# Reshaping a nanobody against a bacterial GIY-YIG nuclease family protein

A tyrosine in the last helix of the target, a bacterial GIY-YIG nuclease family protein, offers a binder both a broad ring and a hydroxyl. Around it lie several isoleucines, with a strand and a lysine-rich loop completing the site.

Target: MKITWKRCFTYKDACDYTGVIYLHEWDEKPFYWGKAHNSFFGGHQRKHNTNKMSGRYNSGYSHWIEGCLRHGASLYIGELDTEALNSINEVENYLMSTYASEMNKKKSIFKELNLLHEGEIPKSIIRYIN

Starting nanobody: QVQLVESGGGLVQPGGSLRLSCAASGSIANTISMGWYRQAPGKQRELVAHITKNGGEYYADSVKGRFTISRDNAKNTVYLQMNSLKPEDTAVYYCNERSGRRTDDSGSILVKFNSWGQGTQVTVSS

A model of the two together, with the target as the first chain:
């Protein structure tokens, strides 16, 4: 399974992504892991011409997200290959269990995964690799 | 590549205790996580508990409150303390690790499980 990471500097950088993992990061540590599987990261369902739910962060959150980014947060989007996308719930649970965040609830069960990380890999992952 | 050897299994009565050990052939200080898994006959291997590099602990709901995972980096050993054992805890117990390495030229990182060992048998019966 493969994840290709992009660091986002604005809400707009992220808003049109779907079928992705996302990470809010502070101080090179995971703050919150999430996914946008049957939705977009942001924007309105109508903008994307789809029956999917509204985005995880509708446009009303853009000030909040960009306020956080200006005050030391980082935002990452992880694009998934086909195999990883078909197992996105397991991928999210794996990441949350392996790289414990401040705001996610602990998970008691997750699938064993081998992950290839590419692109702009989050510091939260890099700090565990020598 | 770290080699892992499980030990400490045996036959115990219900309500009893066992302590499993996972001895590593090298340093485990920089492994992403270490975990205990079990496989009962005819079932899939399941995660029992794991401990992350930063000390985060996770337990399967079926063992929470009864089992404790711990790590001794100086001894390169991970432990599973199993208390209040039940017949449904009967299985072969395996340890494993997640490790990361850089793949050559690109700065990509592969995170994978190590190879599975033979495990240690735990049997809980009267």
């Amino acid at each position: 399974m493969k994840i290709t990471w992009k660091r986002c500097f604005t809400y707009k950088d992220a808003c049109d992504y779907t079928g992705v993992i996302y990470l809010h990061e502070w101080d090179e540590k995971p703050f919150y892991w999430g996914k946008a599987h049957n939705s977009f990261f942001g924007g309105h369902q109508r903008k994307h011409n789809t029956n999917k739910m509204s985005g995880r962060y509708n446009s009303g959150y853009s000030h909040w997200i960009e306020g956080c980014l200006r005050h030391g947060a980082s935002l990452y989007i992880g694009e998934l290959d086909t195999e990883a996308l078909n197992s996105i719930n397991e991928v999210e649970n794996y990441l949350m269990s392996t790289y414990a965040s401040e705001m996610n609830k602990k998970k008691s069960i997750f699938k064993e995964l081998n992950l290839l990380h590419e692109g702009e890999i989050p510091k939260s992952i890099i700090r565990y690799i020598n | 590549q770290v080699q892992l050897v499980e030990s400490g299994g045996g036959l115990v009565q219900p309500g009893g205790s066992l302590r499993l050990s996972c001895a590593a052939s090298g340093s485990i200080a920089n492994t992403i996580s270490m975990g205990w898994y079990r496989q009962a006959p005819g079932k899939q291997r399941e995660l029992v508990a794991h401990i992350t590099k930063n000390g985060g602990e996770y337990y399967a709901d079926s063992v929470k409150g009864r089992f404790t995972i711990s790590r001794d980096n100086a001894k390169n050993t991970v432990y599973l303390q199993m208390n209040s054992l039940k017949p449904e805890d009967t299985a072969v117990y395996y340890c494993n690790e997640r490790s990361g390495r850089r793949t050559d030229d690109s700065g990509s990182i592969l995170v994978k499980f190590n190879s599975w060992g033979q495990g240690t048998q735990v049997t809980v019966s009267s």

Numbering runs sequentially along each chain and follows no antibody scheme. Every structure and binding outcome here comes from a model, and none has been measured.

At the start, the nanobody's CDR1 and CDR2 meet target Y128, CDR3 pairs with the target strand at L115 and H117, and framework residues lie against target F110 and E112. Each variant is built on the baseline, the best design so far, and compared with it.

## N to M at position 54

Changing N to M at position 54 in CDR2 makes predicted binding much stronger. The asparagine hydrogen bonds to target Y128; methionine gives up that bond but lies against both Y128 and R127. A flexible, nonpolar chain probably suits the ring and the arginine's aliphatic stem. Binder Y58 also gains contacts with target K107 and S108. This variant becomes the baseline.

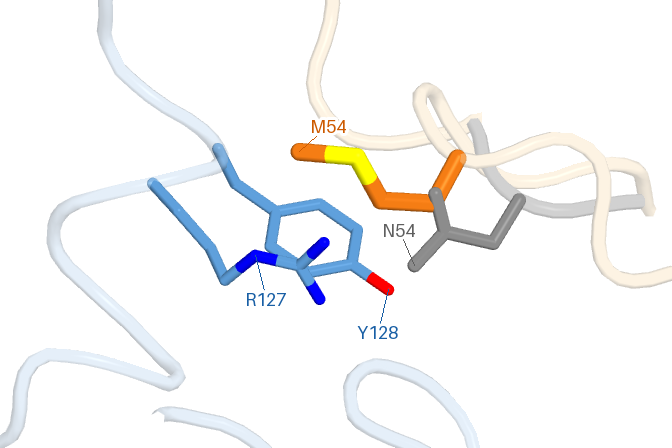
N to M at position 54 beside target R127 and Y128, with the old side chain gray, the new one orange and target residues blue. The close-ups each come from a single predicted structure, whose polar contacts are dashed; a bond that most other predictions lack is treated as absent in the text.

## R to L at position 98, V to Q at position 111

With R to L at position 98 and V to Q at position 111, both in CDR3, the ranking is essentially unchanged. Leucine keeps the arginine's contact with target Y94. Glutamine preserves the backbone pairing with target L115, rests against Y94 and L115, and hydrogen bonds to Y99 and H117. The added contacts bring no net gain, and the baseline stays.

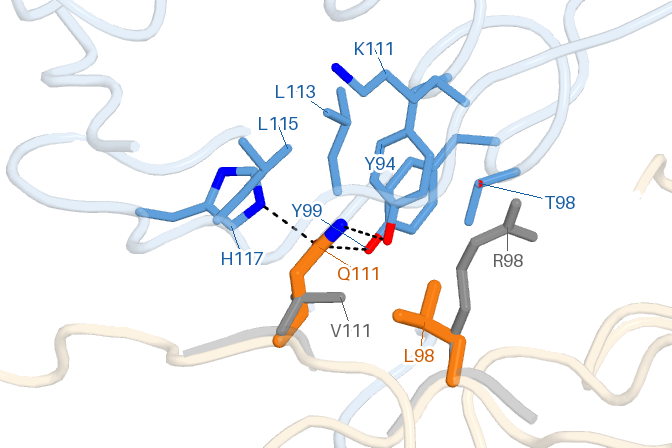
R to L at position 98 and V to Q at position 111, with target Y94, Y99, L115 and H117.

## I to T at position 109

I to T at position 109 ranks far lower, and the model cannot place the nanobody reliably. This CDR3 isoleucine pairs its backbone with target H117 while its side chain meets I121 and I129. Threonine could make the same backbone bonds, so the likely problem is a smaller, polar group among hydrophobic neighbors.

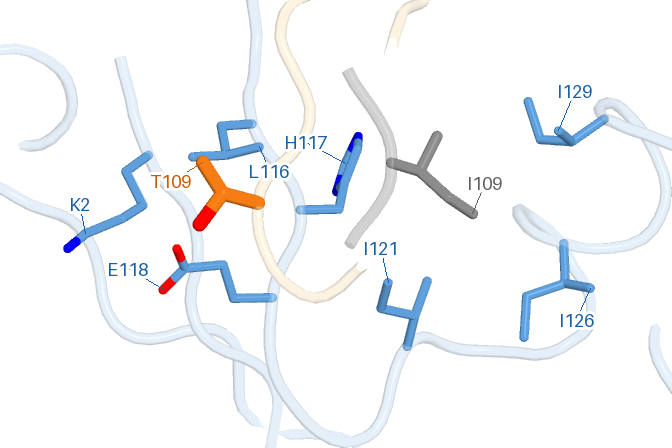
I to T at position 109, overlaid on the baseline pose with target H117, I121 and I129.

## Y to N at position 58

Y to N at position 58 is expected to reduce affinity sharply, leaving the binding mode uncertain. The CDR2 tyrosine lies along target K106, K107 and S108, hydrogen bonding to the latter two. Asparagine can also form hydrogen bonds, but probably lacks the reach and flat surface to cover this loop.

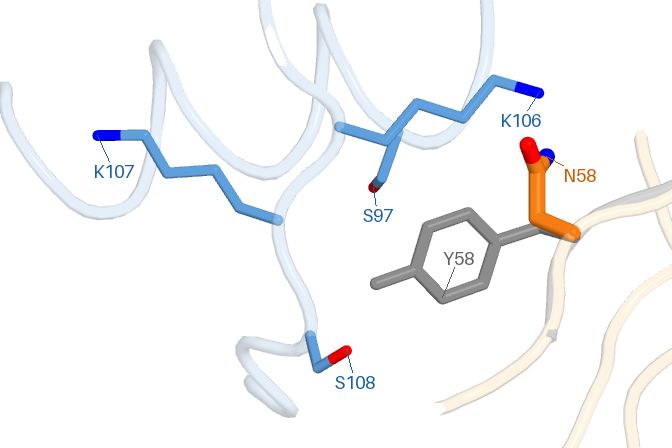
Y to N at position 58, overlaid on the baseline pose with target K106, K107 and S108.

## I to T at position 32

Predicted binding is much weaker with I to T at position 32, and no dependable complex emerges. The CDR1 isoleucine nestles among target Y99, Y128 and I129. Threonine keeps the branched shape but offers less nonpolar surface and adds a hydroxyl, apparently a poor match for these neighbors.

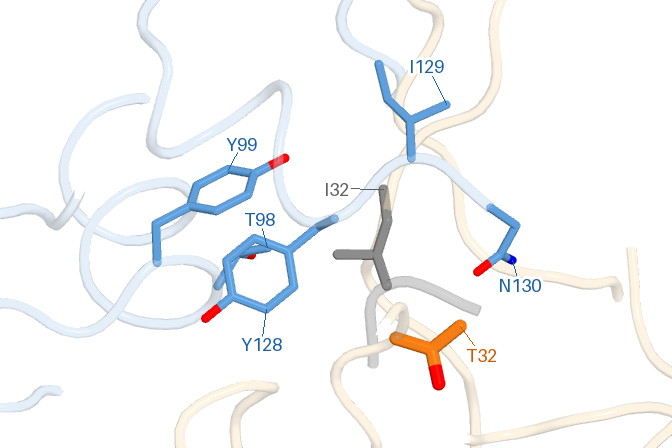
I to T at position 32, with target Y99, Y128 and I129.

## I to F at position 32

The variant with I to F at position 32 ranks far lower and has no trustworthy pose. Phenylalanine is amply hydrophobic, so greasiness alone does not satisfy the site. The space among target Y99, Y128 and I129 seems to select for size and shape as well.

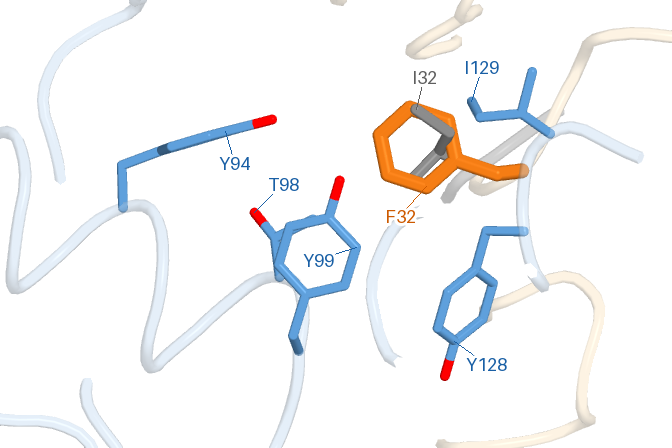
I to F at position 32, with target Y94, Y99, Y128 and I129.

## K to H at position 112, F to N at position 113

Together, K to H at position 112 and F to N at position 113 greatly weaken predicted binding, and the docking becomes uncertain. In the baseline CDR3, the lysine touches target N114, while the phenylalanine contacts F110 and E112 and bonds to N114 through its backbone. Losing the ring is a plausible cause, but the changes are not tested separately.

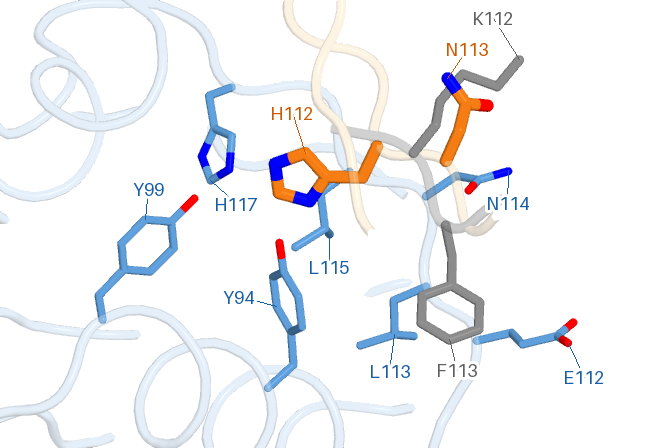
K to H at position 112 and F to N at position 113, overlaid on the baseline pose with target E112 and N114.

## R to W at position 102

R to W at position 102 in CDR3 is expected to enhance affinity. The arginine only grazes target I126, I129 and N130, whereas tryptophan settles against both isoleucines, whose nonpolar surface should suit an indole better than a charge. Binder R98 gains a hydrogen bond to the target K111 backbone, and binder Y58 loses some of its loop contacts. The tryptophan joins the baseline.

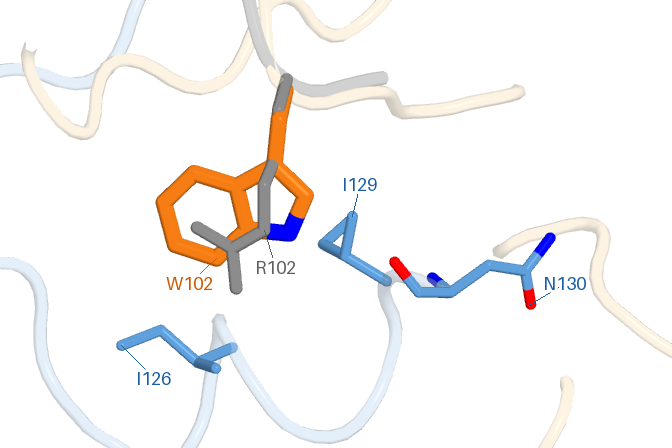
R to W at position 102, with target I126, I129 and N130.

## I to V at position 32, R to H at position 98

Combining I to V at position 32 with R to H at position 98 drops the ranking steeply and leaves the pose unresolved. Valine offers less surface to target Y99, Y128 and I129, and histidine may not reach Y94 and the K111 backbone as arginine does. Either change, or both, could be responsible.

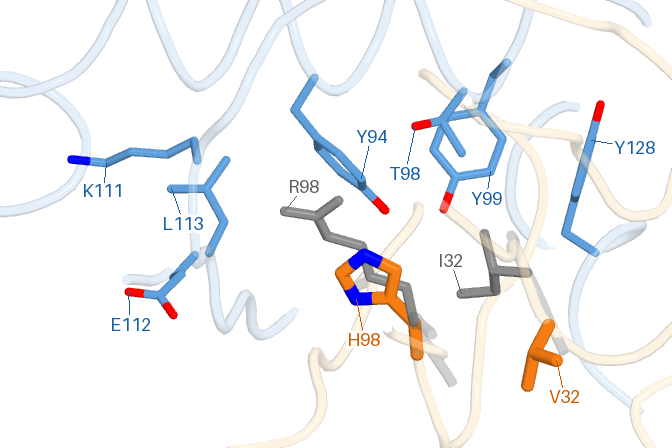
I to V at position 32 and R to H at position 98, overlaid on the baseline pose with target Y94, Y99, K111 and Y128.

## Y to S at position 59, I to W at position 109

Y to S at position 59 with I to W at position 109 gives far weaker predicted binding and no reliable placement. Binder Y59, in CDR2, bonds to target S108 through its backbone, which serine could also do. Binder I109 fits against target H117, I121, I126 and I129, where tryptophan may be too bulky, though the pair cannot establish that.

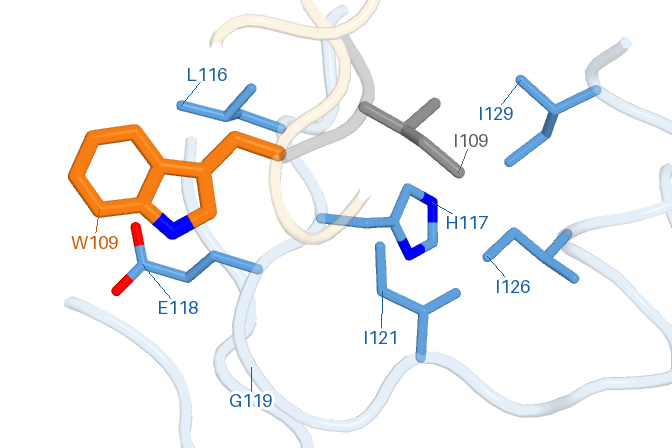
I to W at position 109, with target H117, I121, I126 and I129.

## Y to F at position 58

Y to F at position 58 leaves predicted binding about the same. The hydrogen bond to the target S97 backbone disappears, but the ring stays against S97 and K106 and also meets S108. Set beside the asparagine result, this suggests that the ring matters more than the hydroxyl. The baseline keeps tyrosine.

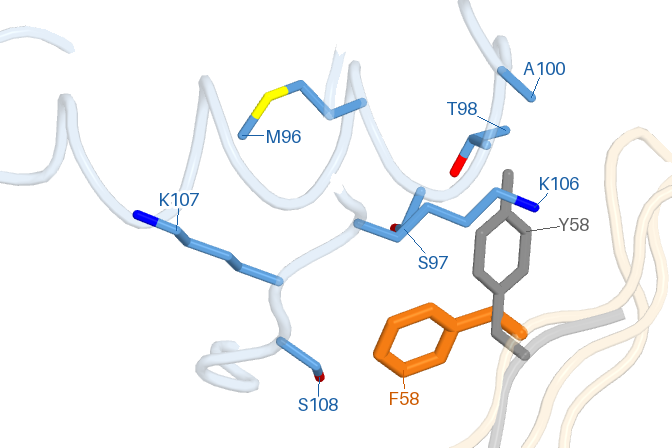
Y to F at position 58, with target S97, K106 and S108.

## L to V at position 110, V to W at position 111

The pairing of L to V at position 110 and V to W at position 111 ranks much lower, without a credible pose. Binder L110 rests on target L116, and binder V111 pairs with the L115 backbone. Glutamine was accommodated at 111 in an earlier variant, but a rigid indole may crowd the strands. The valine's share is unknown.

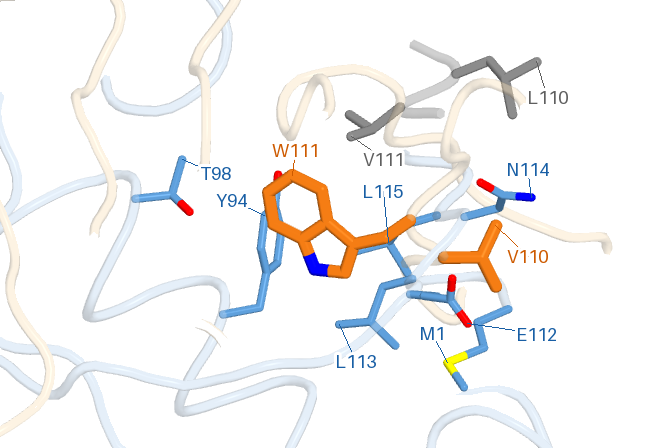
L to V at position 110 and V to W at position 111, overlaid on the baseline pose with target Y94, N114 and L115.

## G to N at position 107, L to E at position 110

Predicted binding is stronger with G to N at position 107 and L to E at position 110, both in CDR3. Asparagine only skims target H117, E118 and I121, and glutamate largely gives up the leucine's contact with L116. The gains appear elsewhere: the binder's A29 backbone bonds to target N130, its S108 meets target L116, and its F113 meets target F110. The loops may settle differently, but neither change can be credited alone. Both are carried forward.

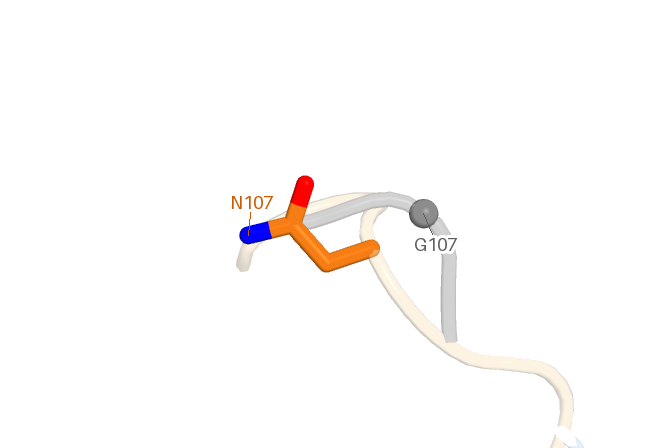
G to N at position 107, with no target residue close enough to be drawn.

## R to G at position 98

R to G at position 98 is expected to reduce affinity greatly, and the model finds no convincing complex. Glycine removes the contact with target Y94 and the bond to the K111 backbone, and may loosen the base of CDR3. Since leucine was tolerated here alongside glutamine at 111, side-chain bulk may count for more than charge.

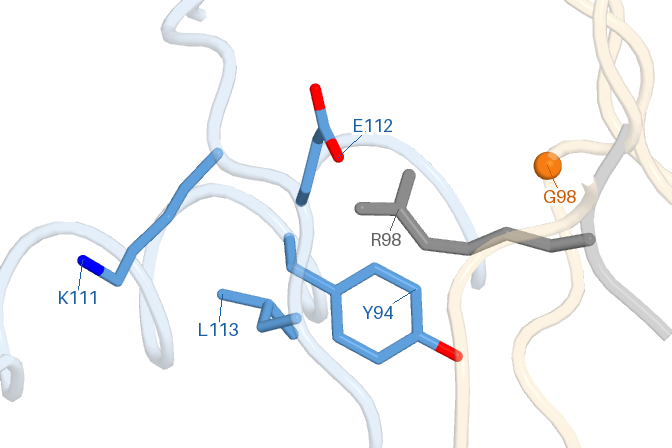
R to G at position 98, overlaid on the baseline pose with target Y94 and K111.

## Y to D at position 59, K to N at position 112

A variant carrying Y to D at position 59 and K to N at position 112 ranks far lower. Neither residue at 59 holds a steady target contact, and the asparagine actually sits more firmly against target N114. Binder R98 gains a salt bridge to target E112, while binder H50 trades target S97 for F110, and binder Y37 loses F110. The interface shifts, but these contacts do not clearly explain the drop.

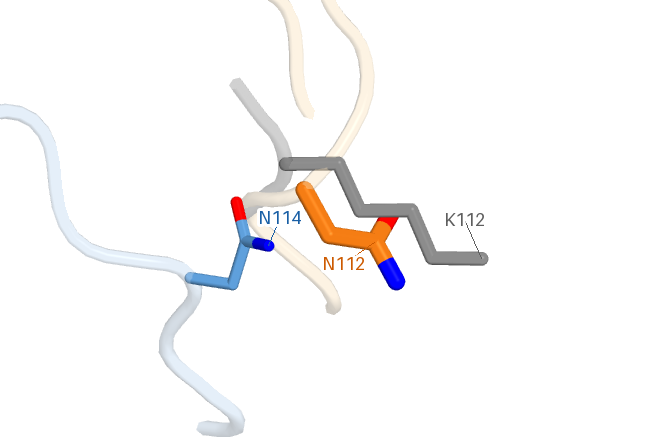
K to N at position 112, with target N114.

## V to G at position 111

With V to G at position 111, predicted binding is far weaker and the pose becomes doubtful. The valine's main contact is its backbone pairing with target L115, which glycine could make in principle. Valine and glutamine both favor an extended strand more than glycine does, so added flexibility is the likely cost.

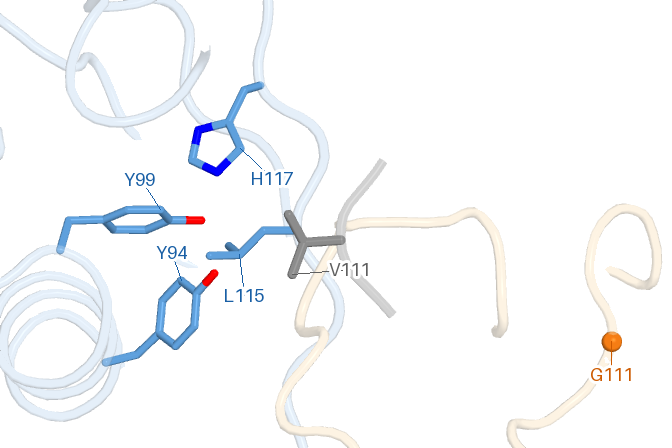
V to G at position 111, overlaid on the baseline pose with target L115 and H117.

## T to Q at position 103

T to Q at position 103 in CDR3 ranks lower. Both residues merely brush target L116, so local contacts say little. The backbone bond from binder A29 to target N130 is lost, which may reflect an indirect shift in the loops.

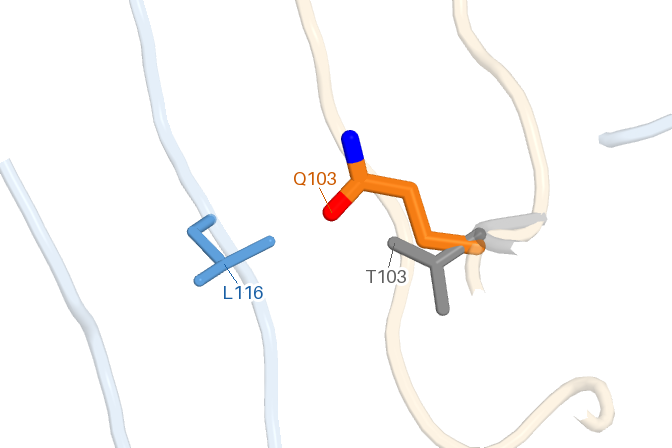
T to Q at position 103, with target L116.

## W to V at position 102, N to K at position 107

Changing W to V at position 102 and N to K at position 107 makes predicted binding much weaker. Valine loses the tryptophan's hold on target I126 and I129, while lysine stays peripheral, much like asparagine. Binder A29 also releases target N130, and binder I32 leaves Y128. The missing indole is the likelier cause, though it is not isolated here.

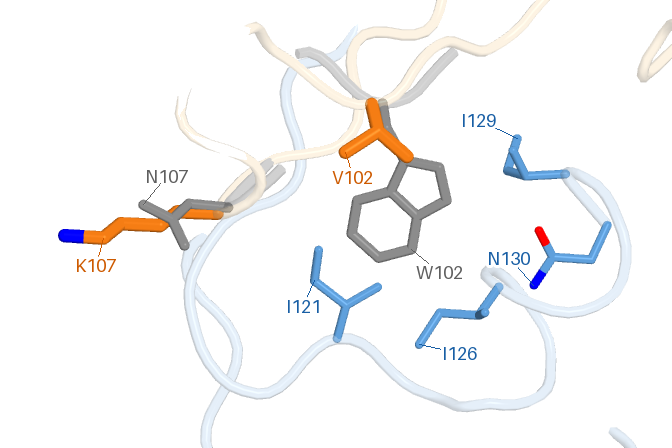
W to V at position 102 and N to K at position 107, with target I121, I126, I129 and N130.

## What this target wants from a binder

The best design carries N to M at position 54, R to W at position 102, G to N at position 107 and L to E at position 110. It ranks far above the start, with a confidently modelled interface.

Final nanobody: QVQLVESGGGLVQPGGSLRLSCAASGSIANTISMGWYRQAPGKQRELVAHITKMGGEYYADSVKGRFTISRDNAKNTVYLQMNSLKPEDTAVYYCNERSGRWTDDSNSIEVKFNSWGQGTQVTVSS

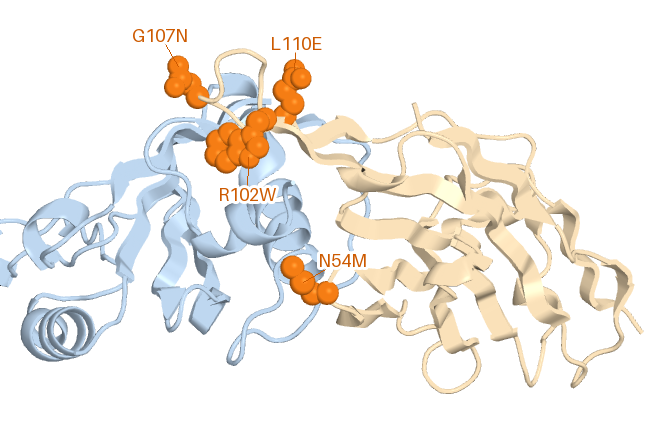
The whole final complex, with the target pale blue, the binder pale orange and side chains that differ from the start as orange spheres.

The predictions favor well-fitted nonpolar side chains around the target's C-terminal helix: methionine at binder position 54 against R127 and Y128, tryptophan at 102 against I126 and I129, and isoleucines at 32 and 109. Every variant replacing either isoleucine ranks far lower.

They also favor an extended CDR3 whose backbone pairs with target H117 and L115 through positions 109 and 111, with F113 and framework residues covering target F110 and E112. Position 58 appears to need an aromatic ring, with or without a hydroxyl, and position 98 a substantial side chain against target Y94. The more peripheral positions 107 and 110 accept polar residues.

The changes to avoid, on these predictions, are threonine at 32 or 109, phenylalanine at 32, asparagine at 58, glycine at 98 or 111, and glutamine at 103. Extra hydrogen bonds alone do not reliably improve a design's ranking against this target.